Interviewer: The binder covers a largely hydrophobic surface of helices, strands and loops on a class I SAM-dependent methyltransferase from Bacillaceae.

The target is: MAKLFASFYDTLMSPLEKRWIAHVRKNIISGLEGKILEIGAGTGANYPYYSKGKVDRLVSIEPNPYMLEQAQEQAEKNGLQVEFHKGMAESLPFSDGEFDTVVATLVLCSVEEPRQVFKEMKRVCKKGGRIVLFEHVRTESKSLAALQDFLTPAWKRLCDGCHLNRDTGRYMRESGIEMTREKKYFKGIFVEYEGKA

The starting minibinder is: NDLEIMMMKMMEMMKKMKKVTDENGNEYVALEFGDEVIYMNFDNGDVYVGPDDDDDVADVSDEDKLIFVWIVMGAPAPQ

Backbone model:
């Protein structure tokens, strides 16, 4: 079953990415500036949207070497200079306050230690710097949450490692990051968060 | 086999989806879940929960059914 579902992944996901997610990425990413750390760059889905004139330094960290290879190809395709690091977000190999902006899109649901990741994001982001997130999170709607809970066991078996019921907003607040902007989609199933480190 | 049973339940649920257009022309994909109907507008991200509404009803494409599921569940990360 997981093999059958995975064999249709690109075909099934392309409509959602094209219809909606890519537009959200463009709006978020095009406004980022300065020294930027992107956590979990994956295959480089955000790279088309960085504004080269606004970006002083772009660093991407990704634990998967296959993803890193594809991200390098995507950066070249877009003429974008990216410093690549193989590593885990729970222990970022960067100095305190090194970045103006830290960004993560659709990655925090799959990290093993979310509280530690938020601690590291705050650490490497300069004081008063931007932490910008777009994530699939646990909805506040009781009816939608019940639907999510009904579907989650099947989904976990098919795509091991993704936690649909993660409360990213709470982790952000608990880490001491000052939330300055929140935009919810579909009663909070997807949320944009922005905060100050 | 528990995984196959769960997948079949999801597919049966997708068969119950319908497209609903309200009096203002807003389009929703609607899913009956328990005693309620969940209405989702993919264009603006609005979600409503309420009783069955007999406004204009149409068939839902397979693509829109999958989009509904993906929005609720989130995309699995590529391996």
């Amino acid at each position: 079953m997981a093999k059958l579902f995975a064999s249709f992944y690109d075909t099934l996901m392309s409509p959602l990415e094209k219809r909606w997610i890519a537009h959200v990425r463009k709006n978020i990413i095009s406004g980022l500036e300065g020294k930027i750390l992107e956590i979990g760059a994956g295959t480089g889905a955000n790279y088309p949207y960085y504004s080269k004139g606004k970006v002083d330094r772009l660093v991407s960290i990704e634990p998967n070497p296959y993803m890193l290879e594809q991200a390098q190809e995507q950066a070249e395709k877009n003429g974008l200079q990216v410093e690549f690091h193989k590593g885990m977000a729970e222990s970022l190999p960067f100095s305190d306050g090194e970045f103006d902006t830290v960004v993560a899109t659709l990655v925090l649901c799959s990290v093993e230690e979310p509280r530690q990741v938020f601690k590291e994001m705050k650490r490497v982001c300069k004081k008063g710097g931007r932490i910008v997130l777009f994530e699939h999170v646990r909805t506040e709607s009781k009816s939608l949450a019940a639907l999510q809970d009904f579907l989650t066991p099947a989904w976990k078996r098919l795509c091991d490692g993704c936690h649909l019921n993660r409360d990213t907003g709470r982790y952000m607040r608990e880490s001491g990051i000052e939330m300055t902007r929140e935009k919810k989609y579909f009663k909070g199933i997807f949320v944009e968060y922005e905060g100050k480190a | 086999n528990d995984l196959e049973i769960m997948m079949m339940k999801m597919m049966e649920m997708m068969k119950k989806m319908k497209k609903v257009t309200d009096e203002n022309g807003n389009e929703y994909v609607a899913l009956e879940f328990g005693d309620e109907v969940i209405y989702m507008n993919f264009d603006n991200g609005d979600v409503y929960v309420g009783p069955d509404d007999d406004d204009d009803v149409a068939d839902v494409s397979d693509e829109d059914k999958l989009i509904f599921v993906w929005i609720v569940m989130g995309a699995p990360a590529p391996q």

How are edits judged?

Designer: Each mutant is compared with the template, the best design so far. All structures and binding changes are computed predictions, not laboratory measurements.

Interviewer: Binder Glu4, in the first helix, rests against target Met1. Can I order E4I without worrying about losing binding?

Designer: Yes, predicted binding holds steady. Isoleucine finds no lasting partner, so that contact seems dispensable. Only improvements carry forward, so Glu4 stays.

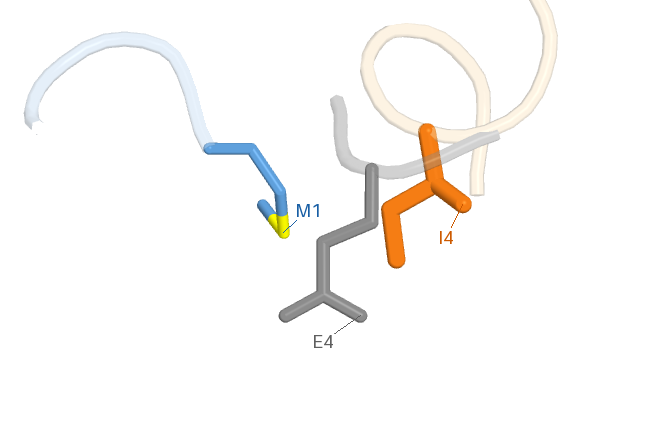
E4I beside target Met1, with the old side chain gray, the new one orange and target residues blue. Here and below, any dashes link polar atoms that lie close in one sampled model; the discussion ignores those that don't recur across predictions.

Interviewer: Binder Ala75, in the tail loop, grazes target Tyr9 and Met13. Would swapping the template for A75P improve our hit?

Designer: Yes, a predicted improvement, and it becomes the template. Proline nestles against target Tyr9, Met13 and His136. Its ring probably fills space while stiffening the loop.

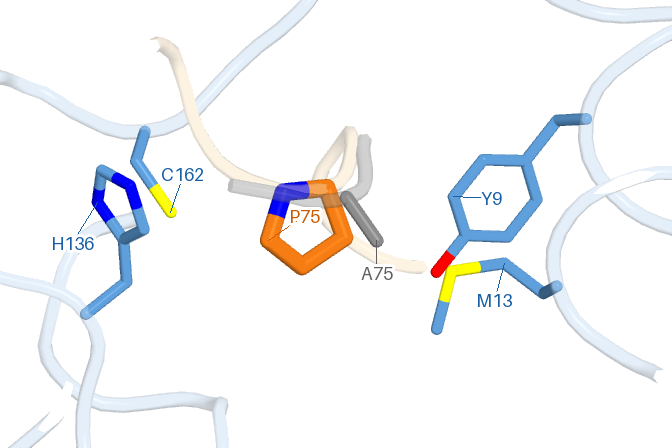
A75P with target Tyr9, Met13 and His136.

Interviewer: Binder Trp70, in the second helix, contacts target Tyr9, Leu12, Met13 and Trp155. Is W70M tolerated?

Designer: Yes, with predicted affinity unchanged. Methionine touches this patch only lightly, but the binder's tail gains contacts with target Phe5 and Asp160, which may compensate.

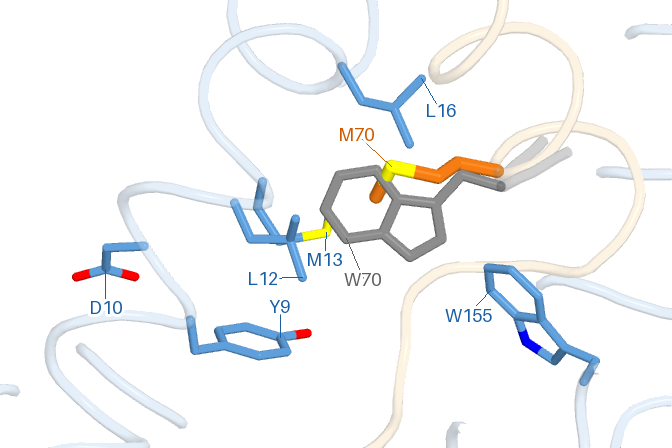
W70M with target Tyr9, Leu12, Met13 and Trp155.

Interviewer: In the same helix, binder Phe68 brushes target Leu147. Can I safely order F68Y?

Designer: Yes, binding is expected to hold. Tyrosine keeps that faint contact, and its hydroxyl apparently adds nothing.

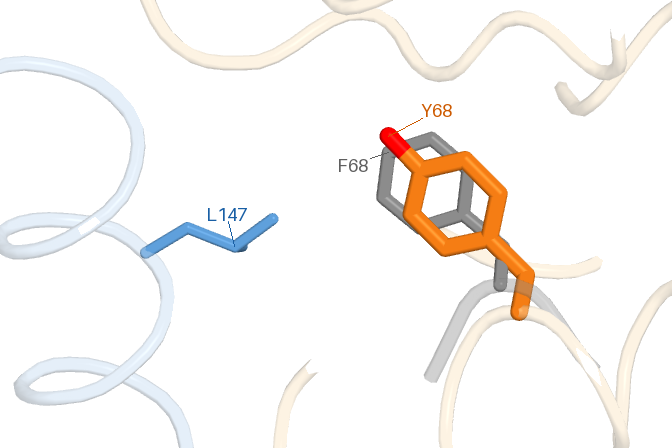
F68Y beside target Leu147.

Interviewer: Binder Met40, on the third strand, just reaches target Phe186. Would M40L improve on the template?

Designer: No, it's a lateral change in the prediction. Leucine sits more snugly against that ring, without evident benefit.

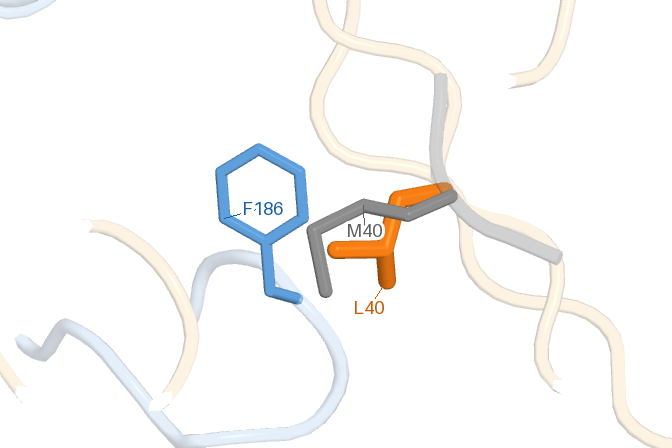
M40L beside target Phe186.

Interviewer: Binder Phe42, in a loop, skims target Arg19, Trp20 and Phe186. Is F42L tolerated?

Designer: Yes, modelled affinity is about the same. Leucine skims the same residues, suggesting that the aromatic ring is unnecessary.

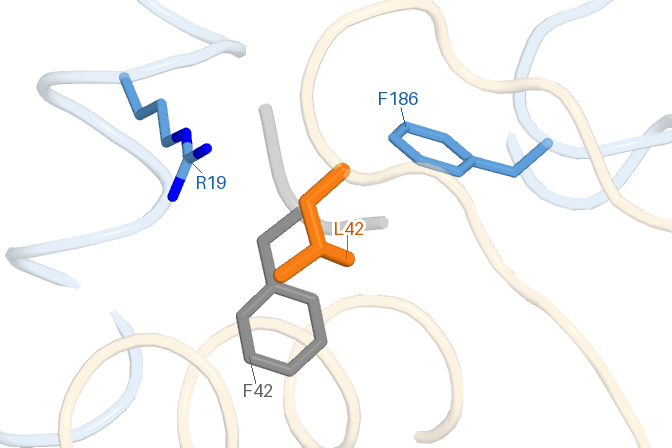
F42L with target Arg19 and Phe186.

Interviewer: Binder Gly74, just past the second helix, makes a backbone hydrogen bond to target His136. Can I order G74S without losing binding?

Designer: No, predicted binding drops. Serine keeps the bond and meets target Trp155, but the binder shifts and its Trp70 loses contact with that residue. This turn probably needs glycine's small size or flexibility.

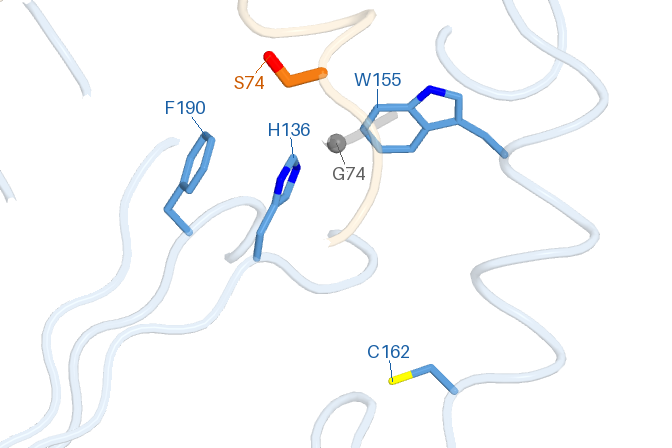
G74S with target His136 and Trp155.

Interviewer: Binder Pro75 lies against target Tyr9, Met13 and His136. Would switching to P75V help?

Designer: No, a predicted setback. Valine trades those partners for target Trp155, and binder Ile71 loses its backbone bond to target His136. Proline's shape seems to matter beyond being hydrophobic.

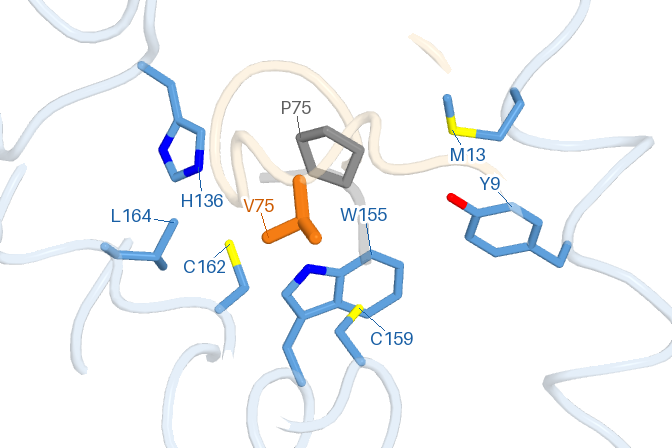
P75V with target Tyr9, Met13, His136 and Trp155.

Interviewer: Binder Phe33, on the second strand, covers target Ala146, Leu147 and Phe150. Is F33I tolerated?

Designer: No, computed affinity falls. Isoleucine only grazes target Leu147. The shorter, branched side chain probably cannot span this helix face as the ring does.

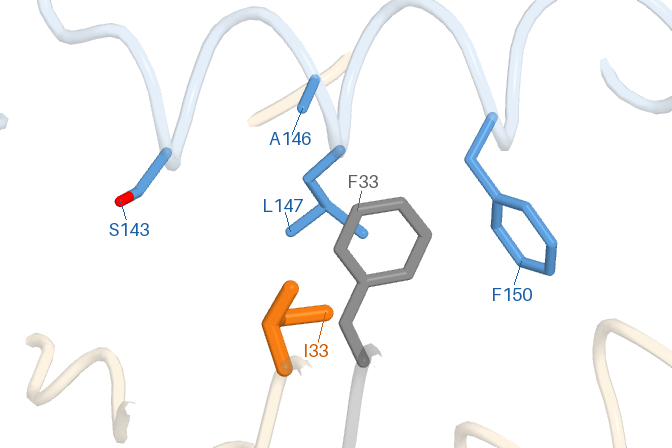
F33I with target Ala146, Leu147 and Phe150.

Interviewer: Binder Leu66, in the second helix, has no consistent partner in the template. Is L66W safe to order?

Designer: Yes, predicted binding holds. Tryptophan merely brushes target Trp155, so its bulk seems to go unused.

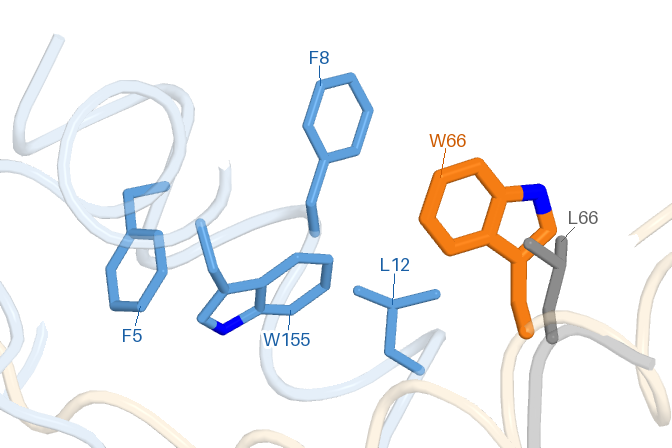
L66W with target Phe5, Phe8, Leu12 and Trp155.

Interviewer: Binder Asn41, on the third strand, grazes target Phe186. Binder Ile71, in the second helix, contacts target Leu16, Phe186 and Phe190. Would N41F with I71V improve our hit?

Designer: No, the pair is predicted to be a sideways move. Phenylalanine stays at the margin, while valine exchanges target Leu16 for Ile189. Their separate effects are unknown.

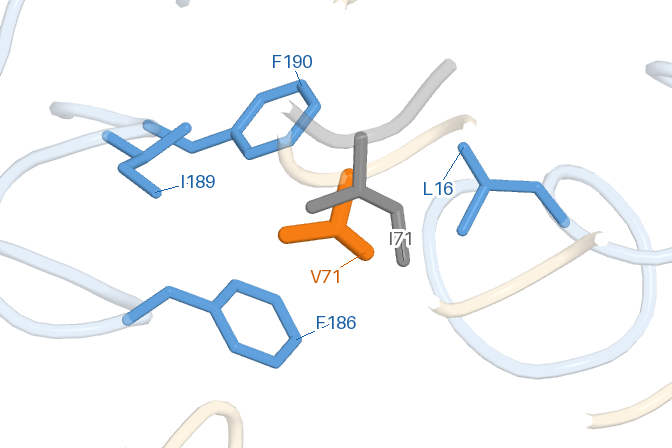
I71V with target Leu16, Phe186, Ile189 and Phe190.

Interviewer: Binder Gly45, on the fourth strand, bonds backbone to backbone with target Phe186, and binder Trp70 still covers the patch around target Met13. Is G45A with W70M tolerated?

Designer: Yes, and predicted affinity even improves, so both enter the template. Alanine keeps the hydrogen bond and adds packing against target Trp20, Tyr185 and Phe186, while methionine lightly touches target Leu12, Met13 and Leu16. Since W70M alone is neutral, the likely cause is alanine's methyl settling among the aromatic residues, though the edits may cooperate.

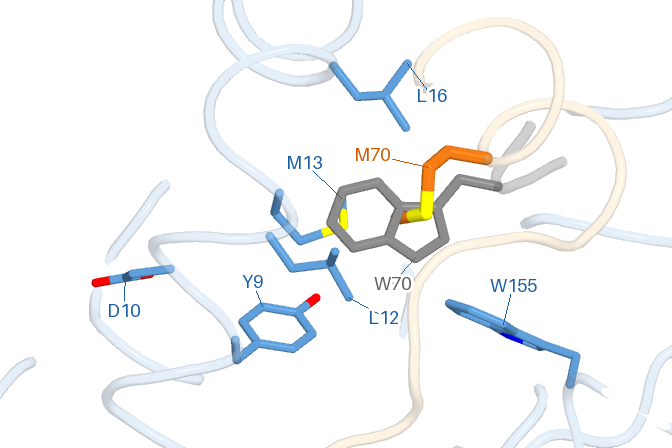
W70M with target Leu12, Met13, Leu16 and Trp155.

Interviewer: Binder Phe33 still spans target Ala146, Leu147 and Phe150. Can I order F33D without worry?

Designer: No, predicted binding drops sharply. Aspartate makes no stable contact. A short, charged side chain probably suits this oily face even less than isoleucine does.

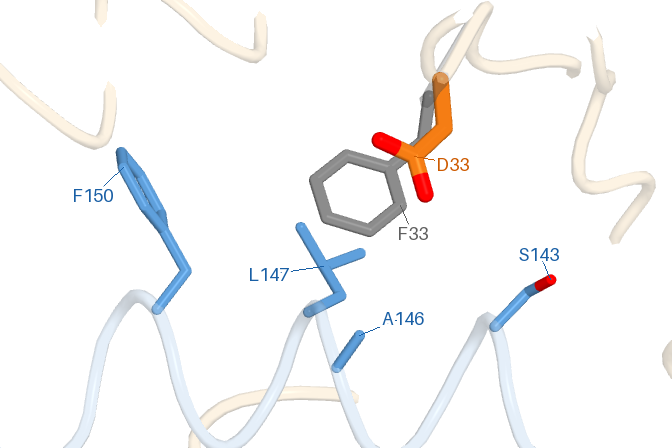
F33D with target Ala146, Leu147 and Phe150.

Interviewer: Binder Met6, in the first helix, leans on target Pro153, Ala154 and Arg157. Would M6I be an upgrade?

Designer: No, it's computed to be a lateral change. Isoleucine retains only target Ala154, so methionine's reach seems to contribute little.

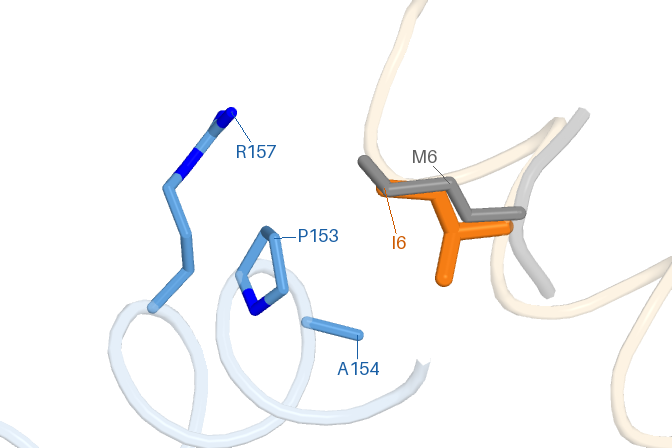
M6I with target Pro153, Ala154 and Arg157.

Interviewer: On the binder's strands, Leu31 meets target Leu147, and binder Val47 meets target Leu144, Phe186 and Lys187. Is L31I with V47W tolerated?

Designer: Yes, with expected affinity unchanged. Tryptophan keeps valine's partners, reaches target Ser141 and adds hydrogen bonds, while isoleucine loosens against target Leu147. Gains and losses may cancel.

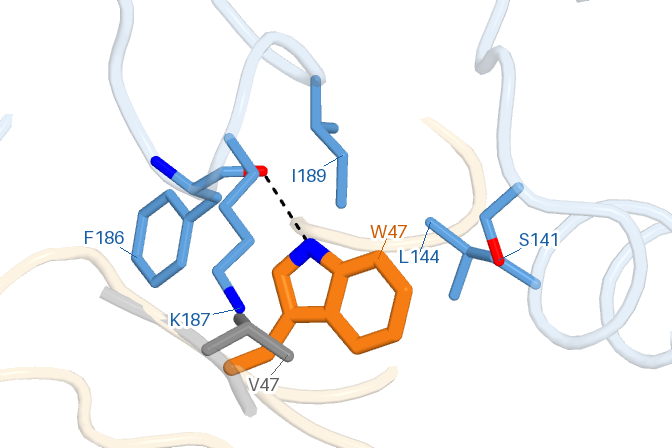
V47W with target Ser141, Leu144, Phe186 and Lys187.

Interviewer: Binder Pro75 now contacts target Met13, Leu106, His136 and Phe190, and binder Ala77 contacts target Cys162. Can I safely order P75D with A77T?

Designer: No, binding is predicted to weaken. Aspartate keeps only target Met13, and threonine skims target Tyr9 and Leu106. Losing proline would fit the P75V result, but neither edit is isolated here.

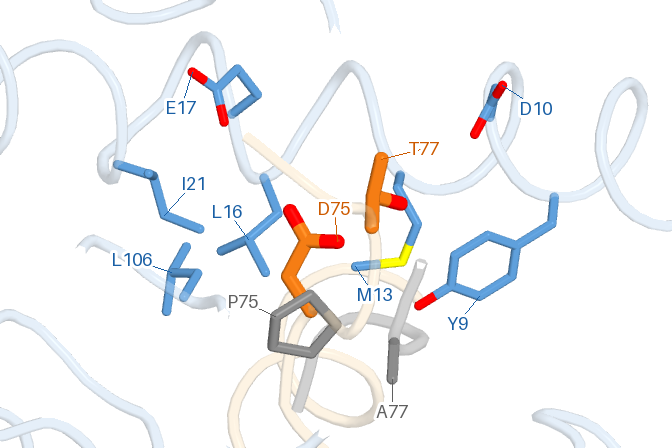
P75D and A77T with target Tyr9, Met13 and Leu106.

Interviewer: Binder Ile71 sits against target Leu16, Phe186 and Phe190, its backbone bonded to target His136. Would I71L improve our hit?

Designer: Yes, a predicted improvement, and the new template. Leucine has the same partners, so its contacts don't explain the gain. Its branching may suit the helix better than that of isoleucine or valine.

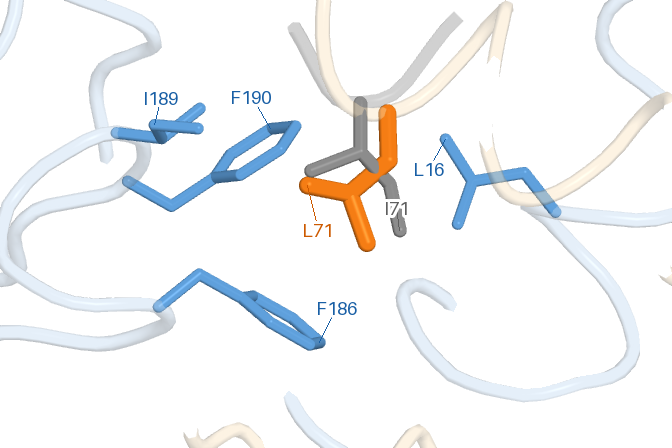
I71L with target Leu16, Phe186, Ile189 and Phe190.

Interviewer: Which design is best overall?

Designer: The one carrying G45A, W70M, I71L and A75P, whose predicted binding is far better than the starting design's, with a confidently modelled interface.

Its sequence is: NDLEIMMMKMMEMMKKMKKVTDENGNEYVALEFGDEVIYMNFDNADVYVGPDDDDDVADVSDEDKLIFVMLVMGPPAPQ

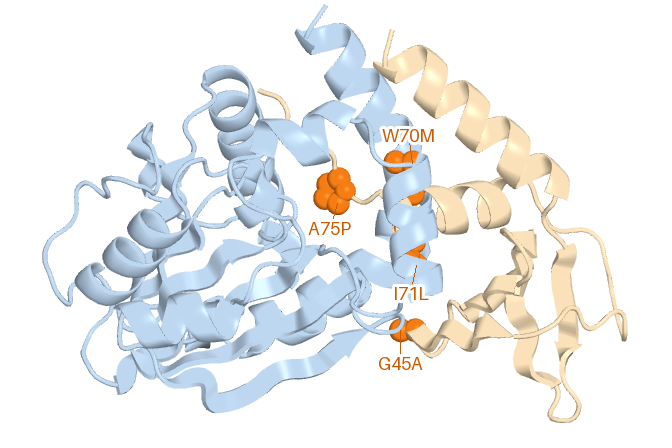
The final complex, with the target pale blue, the binder pale orange and side chains that differ from the start as orange spheres.

Interviewer: What does this target want from a binder?

Designer: The predictions favor closely fitted hydrophobic side chains. On the binder, that means an aromatic ring at 33 across target Leu147 and Phe150, alanine at 45 beside target Trp20 and Phe186, and leucine at 71 against target Leu16 and Phe190. They also favor glycine at binder position 74 and proline at 75, where the tail meets target His136.

Binder positions 4, 6, 40, 42, 66, 68 and 70 each accept the single replacement tried, and added bulk at 66 brings no predicted gain. The things to avoid are a shorter or charged side chain at 33, serine at 74, and giving up the proline at 75.